# Designing a nanobody against a Serratia pilin

The target was the type 4 pilus major pilin of Serratia marcescens, a building block of filaments on the bacterial surface. The site spanned several strands and their adjoining loops, mixing aromatic, polar and charged side chains.

Target sequence: MMEAFISGFENVSVDACPKFVSQAGASFFKIVVGSREVKNTEANQDLDMATLANACISNDDGYGGRPITVYFYDK

Starting nanobody: QVQLVESGGGLVQAGGSLRLSCAASGADLSLDEMTWFRQAPGKEREFVAAVNLEIGSTTYLPSVKGRFTISRDNAKNTVYLQMSSLKPEDTAVYYCGGTKFGSDNPGNIPDYWGQGTQVTVSS

Modelled complex:
């Protein structure tokens, strides 16, 4: 089993989240936003923009303004 | 089907501490995340803390960061919320949530919810 190097980012803004993930995540094999896996090239899942858009939703007024977290996985 | 049961709530003086527990049980416990929310009377439910069950990373509501700690028991499907330096504004019903693998819920809203446990902080 190959070790993964994980880079974690907290408090990503709702507006920045899709751009940050798509631009910064190009070289990573796996990306998780919150609890949602939006990219995993080992499972033949390229970055899915529809899934990313759903994962980048932080309901600042409905669910207590949960901070968005992004995790990048590299081999 | 996943069932979540909270415990550990109660009455405590300001500045005090409580530890909440959330036990997950059921036939398929493929959860990606466990979360704590709270709801005070007349207010909308608000996010408190979450732990990612794959990597163990945690997320906190900014107003509780440094005072509350979410953790899990690796041998059990149980998550804890250690609350310290409690304030009267922390008074609420605290709910445990669980997010299943592959959830399509927007904003990482949990798929499963417990019934809640009351926390009351007196001044």
């Amino acid at each position: 089993m190959m070790e993964a190097f994980i880079s974690g980012f907290e408090n990503v803004s709702v507006d920045a989240c899709p751009k940050f993930v798509s631009q910064a995540g190009a070289s990573f094999f796996k990306i998780v936003v919150g609890s949602r896996e939006v990219k995993n090239t080992e499972a033949n899942q390229d970055l899915d923009m529809a899934t990313l858009a759903n994962a980048c939703i932080s309901n600042d007024d409905g669910y207590g303004g949960r901070p968005i977290t992004v995790y990048f996985y590299d081999k | 089907q996943v069932q979540l049961v909270e415990s550990g709530g109660g009455l405590v003086q300001a500045g005090g501490s409580l530890r909440l527990s959330c036990a997950a049980s059921g036939a398929d416990l493929s959860l990606d995340e466990m979360t704590w929310f709270r709801q005070a009377p007349g207010k909308e439910r608000e996010f408190v803390a979450a732990v990612n069950l794959e990597i163990g990373s945690t997320t906190y509501l900014p107003s509780v960061k440094g005072r509350f700690t979410i953790s899990r028991d690796n041998a059990k499907n149980t998550v804890y919320l250690q609350m310290s330096s409690l304030k009267p504004e922390d008074t609420a019903v605290y709910y445990c949530g669980g997010t299943k693998f592959g959830s399509d819920n927007p904003g990482n809203i949990p798929d499963y919810w417990g019934q809640g446990t009351q926390v009351t902080v007196s001044s």

All structures and binding outcomes here were computed, and none was measured. Numbering runs sequentially along each chain rather than following an antibody scheme. Each trial mutated the nanobody and was compared with the parent sequence, the best design up to that point.

## Trial 1

Mutating glycine 107 to methionine in CDR3 lowered predicted affinity. The glycine had formed a backbone hydrogen bond with target Asn54, and the variant could not be placed reliably. A side chain may have crowded the loop or restricted its shape.

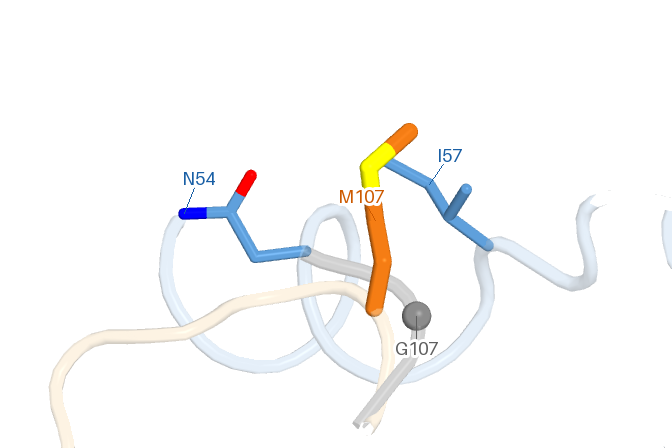
Glycine 107 to methionine near Asn54 and Ile57, overlaid on the parent pose, with the old side chain gray, the new orange and target residues blue. Throughout, dashed lines are the polar contacts of just the one model drawn; the text counts only contacts that most of the models share.

## Trial 2

Changing glycine 107 to arginine also weakened the modelled interaction. The binding geometry again became uncertain. With both a greasy and a charged replacement faring poorly, glycine's small size or flexibility probably mattered.

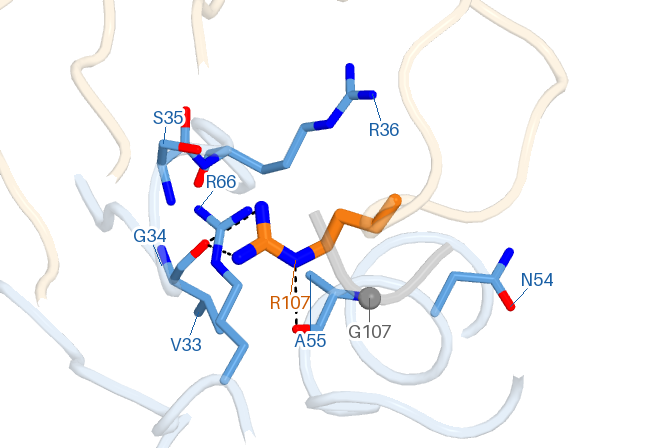
Glycine 107 to arginine near target Ser35, Arg36 and Asn54.

## Trial 3

Glutamate 54 to leucine in CDR2, with asparagine 108 to glutamate in CDR3, underperformed in silico. Glu54 had formed a salt bridge with target Lys30, while Asn108 had hydrogen-bonded to target Ser35. Leucine lacks the charge and glutamate the donor group, but no dependable structure emerged to show which mattered.

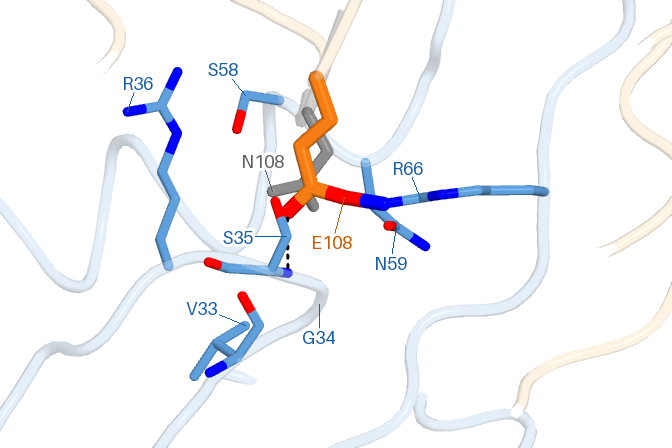
Asparagine 108 to glutamate near target Gly34, Ser35 and Arg66.

## Trial 4

Aspartate 104 to phenylalanine plus glycine 107 to glutamate was predicted to bind worse. Asp104 had only grazed target Arg36, and the variant's placement was unresolved. Losing the glycine could have sufficed, although the phenylalanine's effect was not isolated.

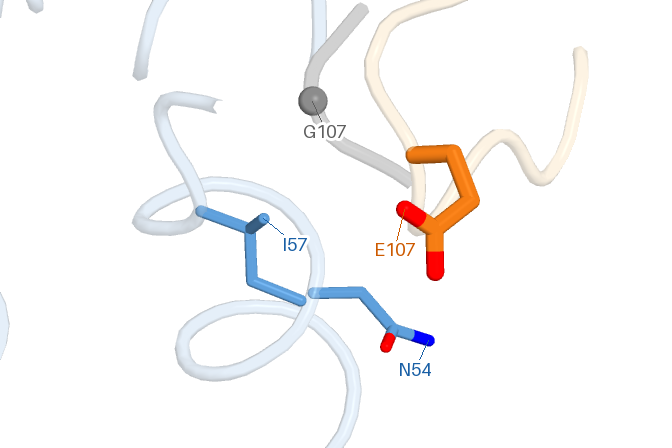
Glycine 107 to glutamate, overlaid on the parent pose near target Asn54 and Ile57.

## Trial 5

Serine 103 to glycine in CDR3 left predicted affinity about unchanged, and the parent sequence stayed. The hydrogen bond to target Arg36 survived because it used the nanobody's backbone. The serine side chain apparently contributed little.

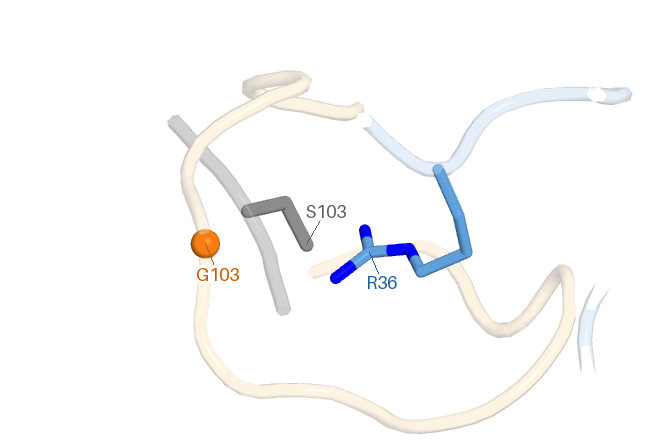
Serine 103 to glycine beside target Arg36, with the parent overlaid on the new pose.

## Trial 6

Glutamate 33 to glycine in CDR1 was predicted to diminish binding. The glutamate had rested against target Ser35 and formed a salt bridge with target Arg66. Without it, no convincing complex was modelled, suggesting that this charge pair helped anchor the nanobody.

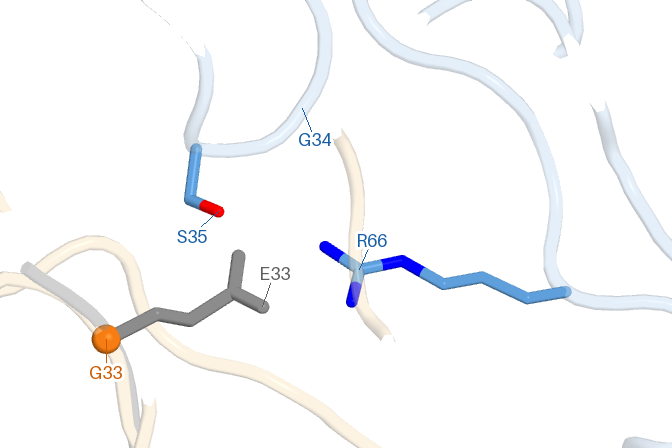
Glutamate 33 to glycine, overlaid on the parent pose near target Ser35 and Arg66.

## Trial 7

With alanine 50 to tyrosine in CDR2 and asparagine 108 to phenylalanine, the modelled interaction got weaker. Ala50 had lain at the fringe of target Arg66, and Asn108 had bonded to target Ser35. The new pose was uncertain; either ring might have crowded the interface, and phenylalanine cannot reproduce asparagine's side-chain hydrogen bonds.

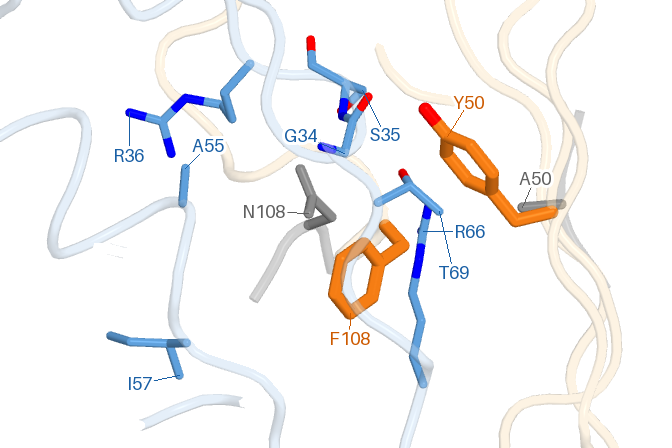
Alanine 50 to tyrosine and asparagine 108 to phenylalanine, overlaid on the parent pose near target Ser35 and Arg66.

## Trial 8

Serine 103 to phenylalanine was predicted to boost binding and became the parent sequence. The backbone bond to target Arg36 remained, while the ring reached target Glu37, Val38, Asn40 and Gln45. Nanobody Gly102 also gained a backbone bond with target Glu37. Covering more surface and securing the loop plausibly outweighed a lost hydrogen bond between nanobody Ser57 and target Tyr71.

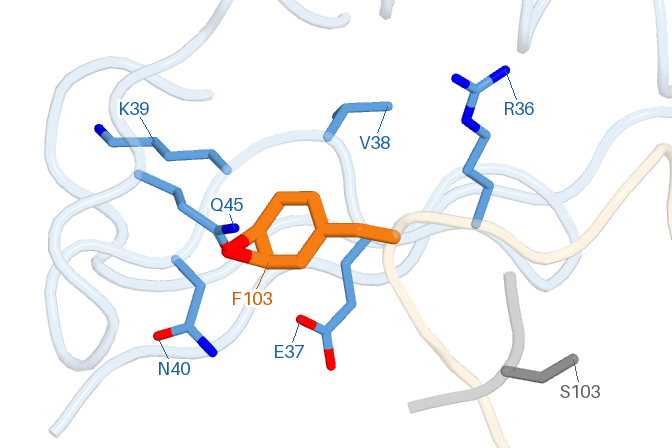
Serine 103 to phenylalanine beside target Glu37, Val38, Asn40 and Gln45, with the parent overlaid.

## Trial 9

Predicted affinity was lower for glutamate 54 to aspartate with serine 57 to glycine, both in CDR2. Position 54, which in this parent lay against target Ile6, kept that contact, and position 57 still only brushed target Tyr71. The contacts did not explain the decline.

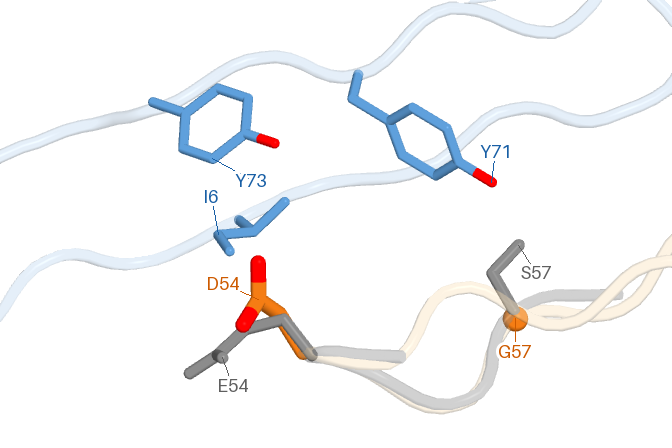
Glutamate 54 to aspartate and serine 57 to glycine near target Ile6 and Tyr71.

## Trial 10

Asparagine 52 to valine in CDR2 underperformed in silico. Both side chains touched target Tyr71, but nanobody Phe101 lost its contact with that ring. The branched valine may have disturbed the neighbouring aromatic packing.

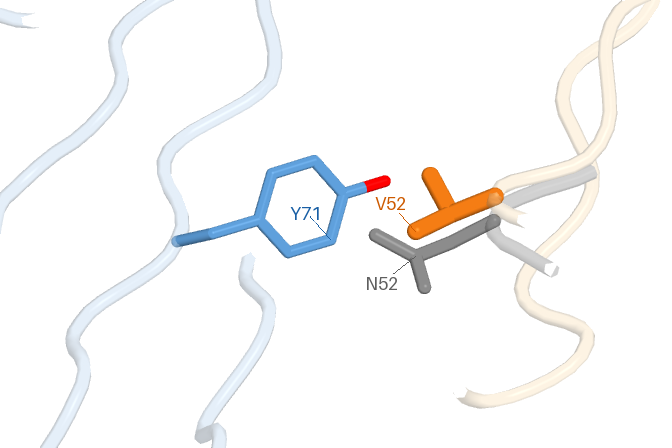
Asparagine 52 to valine beside target Tyr71.

## Trial 11

Asparagine 52 to histidine, with phenylalanine 101 to tyrosine in CDR3, strengthened the modelled interaction, and both were carried forward. Histidine kept the contact with target Tyr71, reached target Ile6 and hydrogen-bonded to target Tyr73. Tyr101 lay against target Val32, Ser35 and Tyr71, as phenylalanine had. A polar ring seemed well suited to the target's tyrosines, though neither mutation was tested alone.

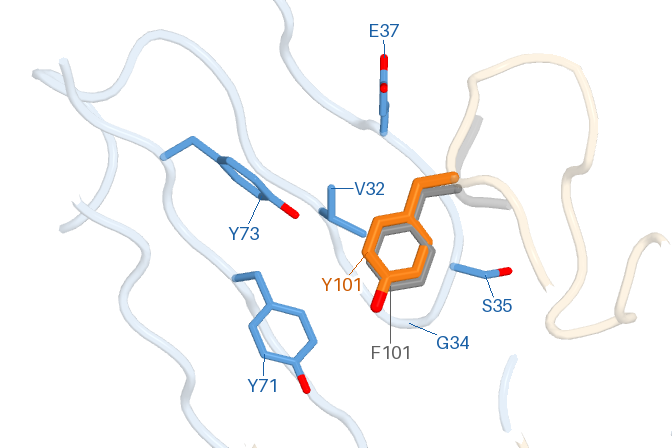
Phenylalanine 101 to tyrosine near target Val32, Ser35 and Tyr71.

## Trial 12

Threonine 99 to aspartate in CDR3, with asparagine 108 to glutamine, was predicted to bind far worse. Thr99 had scarcely met target Ser35, whereas Asn108 had bonded to its backbone and side chain. The variant had no trustworthy pose. Glutamine's extra length may have misplaced the amide, or the new charge may have been poorly accommodated.

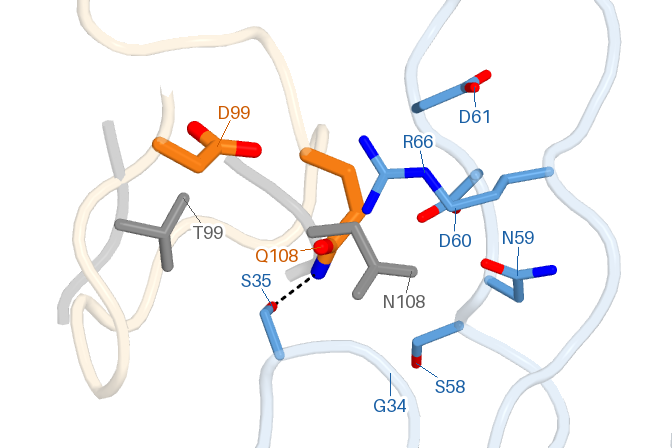
Threonine 99 to aspartate and asparagine 108 to glutamine near target Ser35, Asp61 and Arg66.

## Trial 13

Serine 57 to leucine, with asparagine 105 to arginine in CDR3, outperformed the parent sequence in silico and replaced it. Serine had touched only target Tyr71; leucine also covered target Gly8, Phe9 and Glu10. Where asparagine had made glancing contact, arginine hydrogen-bonded to target Ser35 and, through its backbone, to target Arg36. Nanobody Thr59 also gained a bond to target Glu10. Either mutation could have driven the gain.

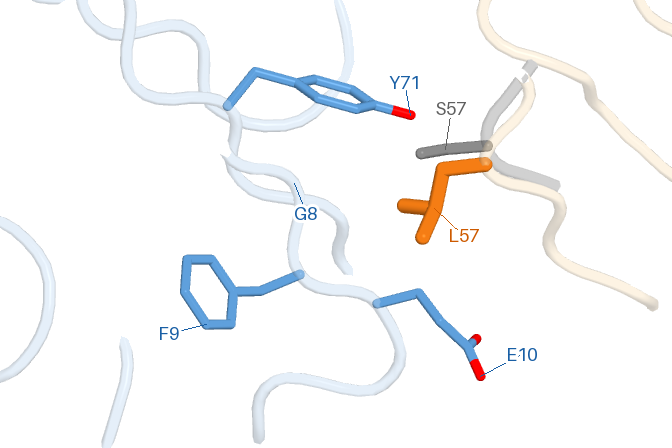
Serine 57 to leucine beside target Gly8, Phe9, Glu10 and Tyr71.

## Trial 14

Predicted affinity fell sharply with threonine 35 to serine in CDR1 and leucine 57 to tyrosine. Position 35 lost its faint contact with target Arg66. Tyrosine kept leucine's partners and bonded to the backbone of target Glu10, but hydrogen bonds from nanobody Thr59 to that glutamate and from nanobody Asn108 to the target Ser35 backbone disappeared. The larger ring may have shifted the interface, though these exchanges hardly explained so large a drop.

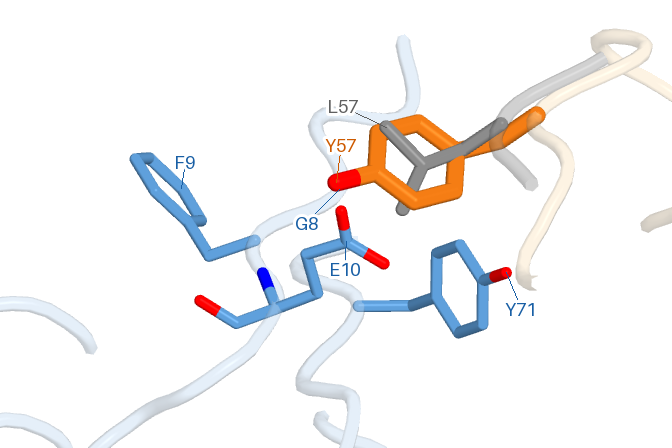
Leucine 57 to tyrosine beside target Gly8, Phe9, Glu10 and Tyr71.

## Trial 15

Isoleucine 55 to valine in CDR2 weakened the modelled interaction. Isoleucine had spanned target Ile6 and Tyr71, but valine reached only Ile6. Target Glu10 also lost its contacts with nanobody Leu57, Thr59 and Lys65, so removing a single carbon seemed to loosen the surrounding patch.

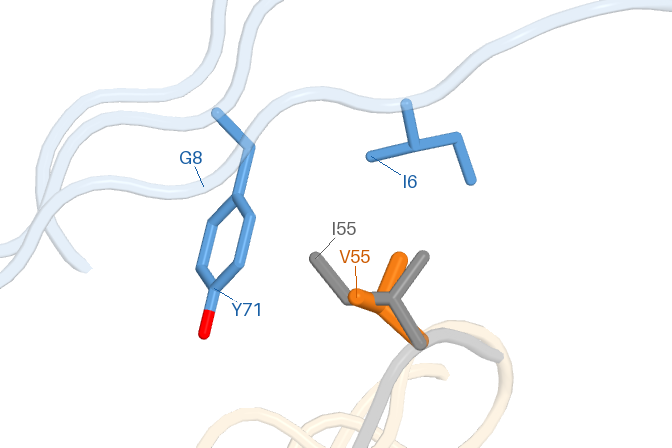
Isoleucine 55 to valine near target Ile6 and Tyr71.

## Trial 16

Leucine 57 to alanine, with threonine 59 to glycine in CDR2, was predicted to diminish binding greatly. Alanine retained only target Tyr71, and glycine gave up threonine's hydrogen bond to target Glu10 and its packing against target Thr69. Nanobody Lys65 lost its salt bridge to Glu10 too. Together, the truncations probably left these strands poorly covered.

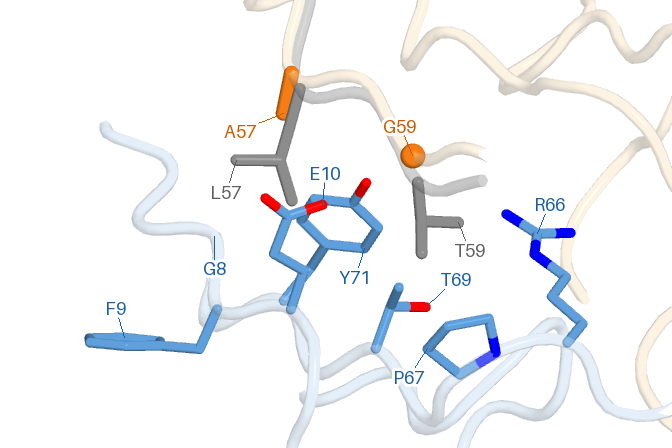
Leucine 57 to alanine and threonine 59 to glycine near target Glu10, Thr69 and Tyr71.

## Trial 17

Glycine 102 to arginine and arginine 105 to glutamine, both in CDR3, made little difference in silico and were not kept. Position 102 retained its backbone bond with target Glu37 but lost that with target Ser35, and Gln105 only skimmed target Ser35 and Arg36. New contacts from nanobody Tyr101 and Phe103 to target Glu37 may have compensated.

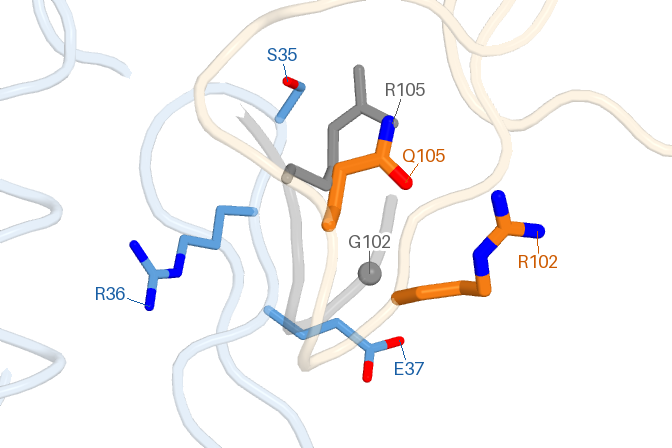
Glycine 102 to arginine and arginine 105 to glutamine near target Ser35, Arg36 and Glu37.

## Trial 18

The modelled interaction became much weaker with phenylalanine 103 to serine and arginine 105 to serine. Phe103 had covered target Glu37 through Asn40 and Gln45, while Arg105 had engaged target Ser35 and Arg36. No reliable complex remained, perhaps because both supports were removed together.

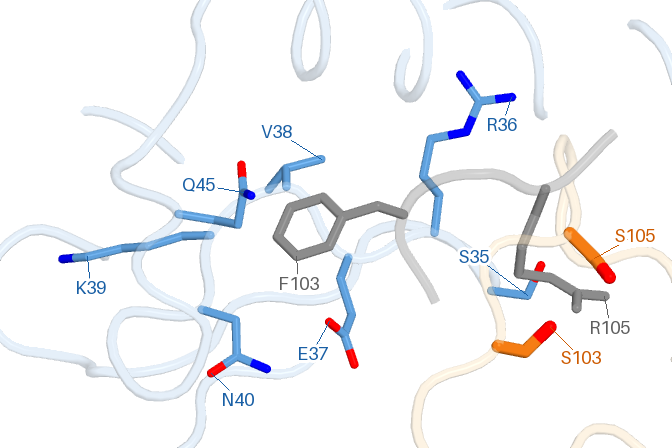
Phenylalanine 103 to serine and arginine 105 to serine, overlaid on the parent pose near target Ser35 through Asn40.

## Trial 19

Tyrosine 101 to phenylalanine with phenylalanine 103 to proline was predicted to bind about as well as the parent sequence, which was retained. Phe101 preserved the contacts with target Val32, Ser35 and Tyr71, but Pro103 only grazed target Arg36, Glu37 and Gln45. The contacts did not explain this tolerance; proline may have offset the lost packing by stiffening the loop.

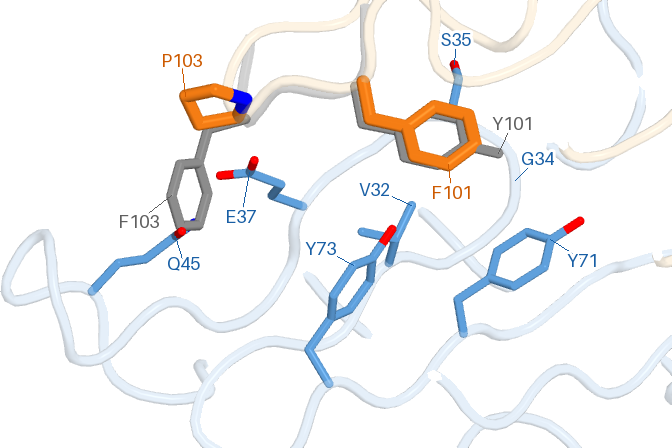
Tyrosine 101 to phenylalanine and phenylalanine 103 to proline near target Val32, Glu37 and Tyr71.

## What the predictions favor

The best design came from trial 13 and carried His52, Leu57, Tyr101, Phe103 and Arg105. It had a confidently modelled interface and was predicted to bind far better than the starting nanobody.

Final nanobody: QVQLVESGGGLVQAGGSLRLSCAASGADLSLDEMTWFRQAPGKEREFVAAVHLEIGLTTYLPSVKGRFTISRDNAKNTVYLQMSSLKPEDTAVYYCGGTKYGFDRPGNIPDYWGQGTQVTVSS

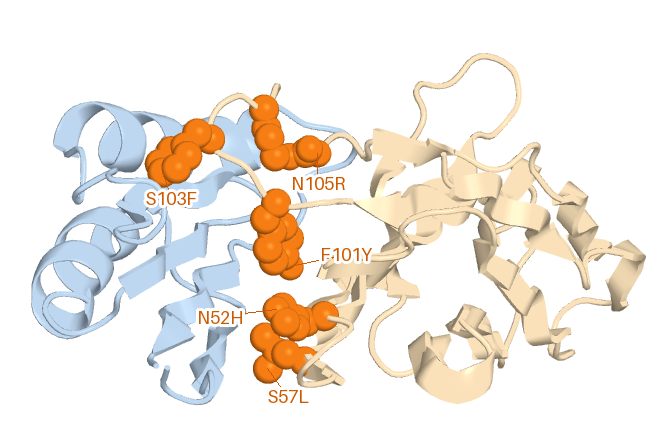
The final complex, with the target pale blue, the nanobody pale orange and the mutated side chains as orange spheres.

Around target Tyr71, the predictions favored close packing by nanobody Ile55, Leu57 and an aromatic residue at 101, with His52 bonding to target Tyr73. Nanobody Thr59 and Lys65 supplied polar partners for target Glu10. The acidic nanobody Glu33 paired with target Arg66, while framework residues Phe37, Arg45, Phe47 and Trp113 surrounded target Tyr63.

Along target Ser35 to Glu37, the models favored CDR3 backbone hydrogen bonds, a flexible Gly107 and the short amide of Asn108, although the latter was only ever changed alongside another residue. Phenylalanine improved on serine at nanobody position 103, but neither it nor Arg105 was indispensable.

The predictions argued against adding a large side chain at 107, removing Glu33, placing valine at 52 or 55, and trimming 57 and 59 or 103 and 105 together.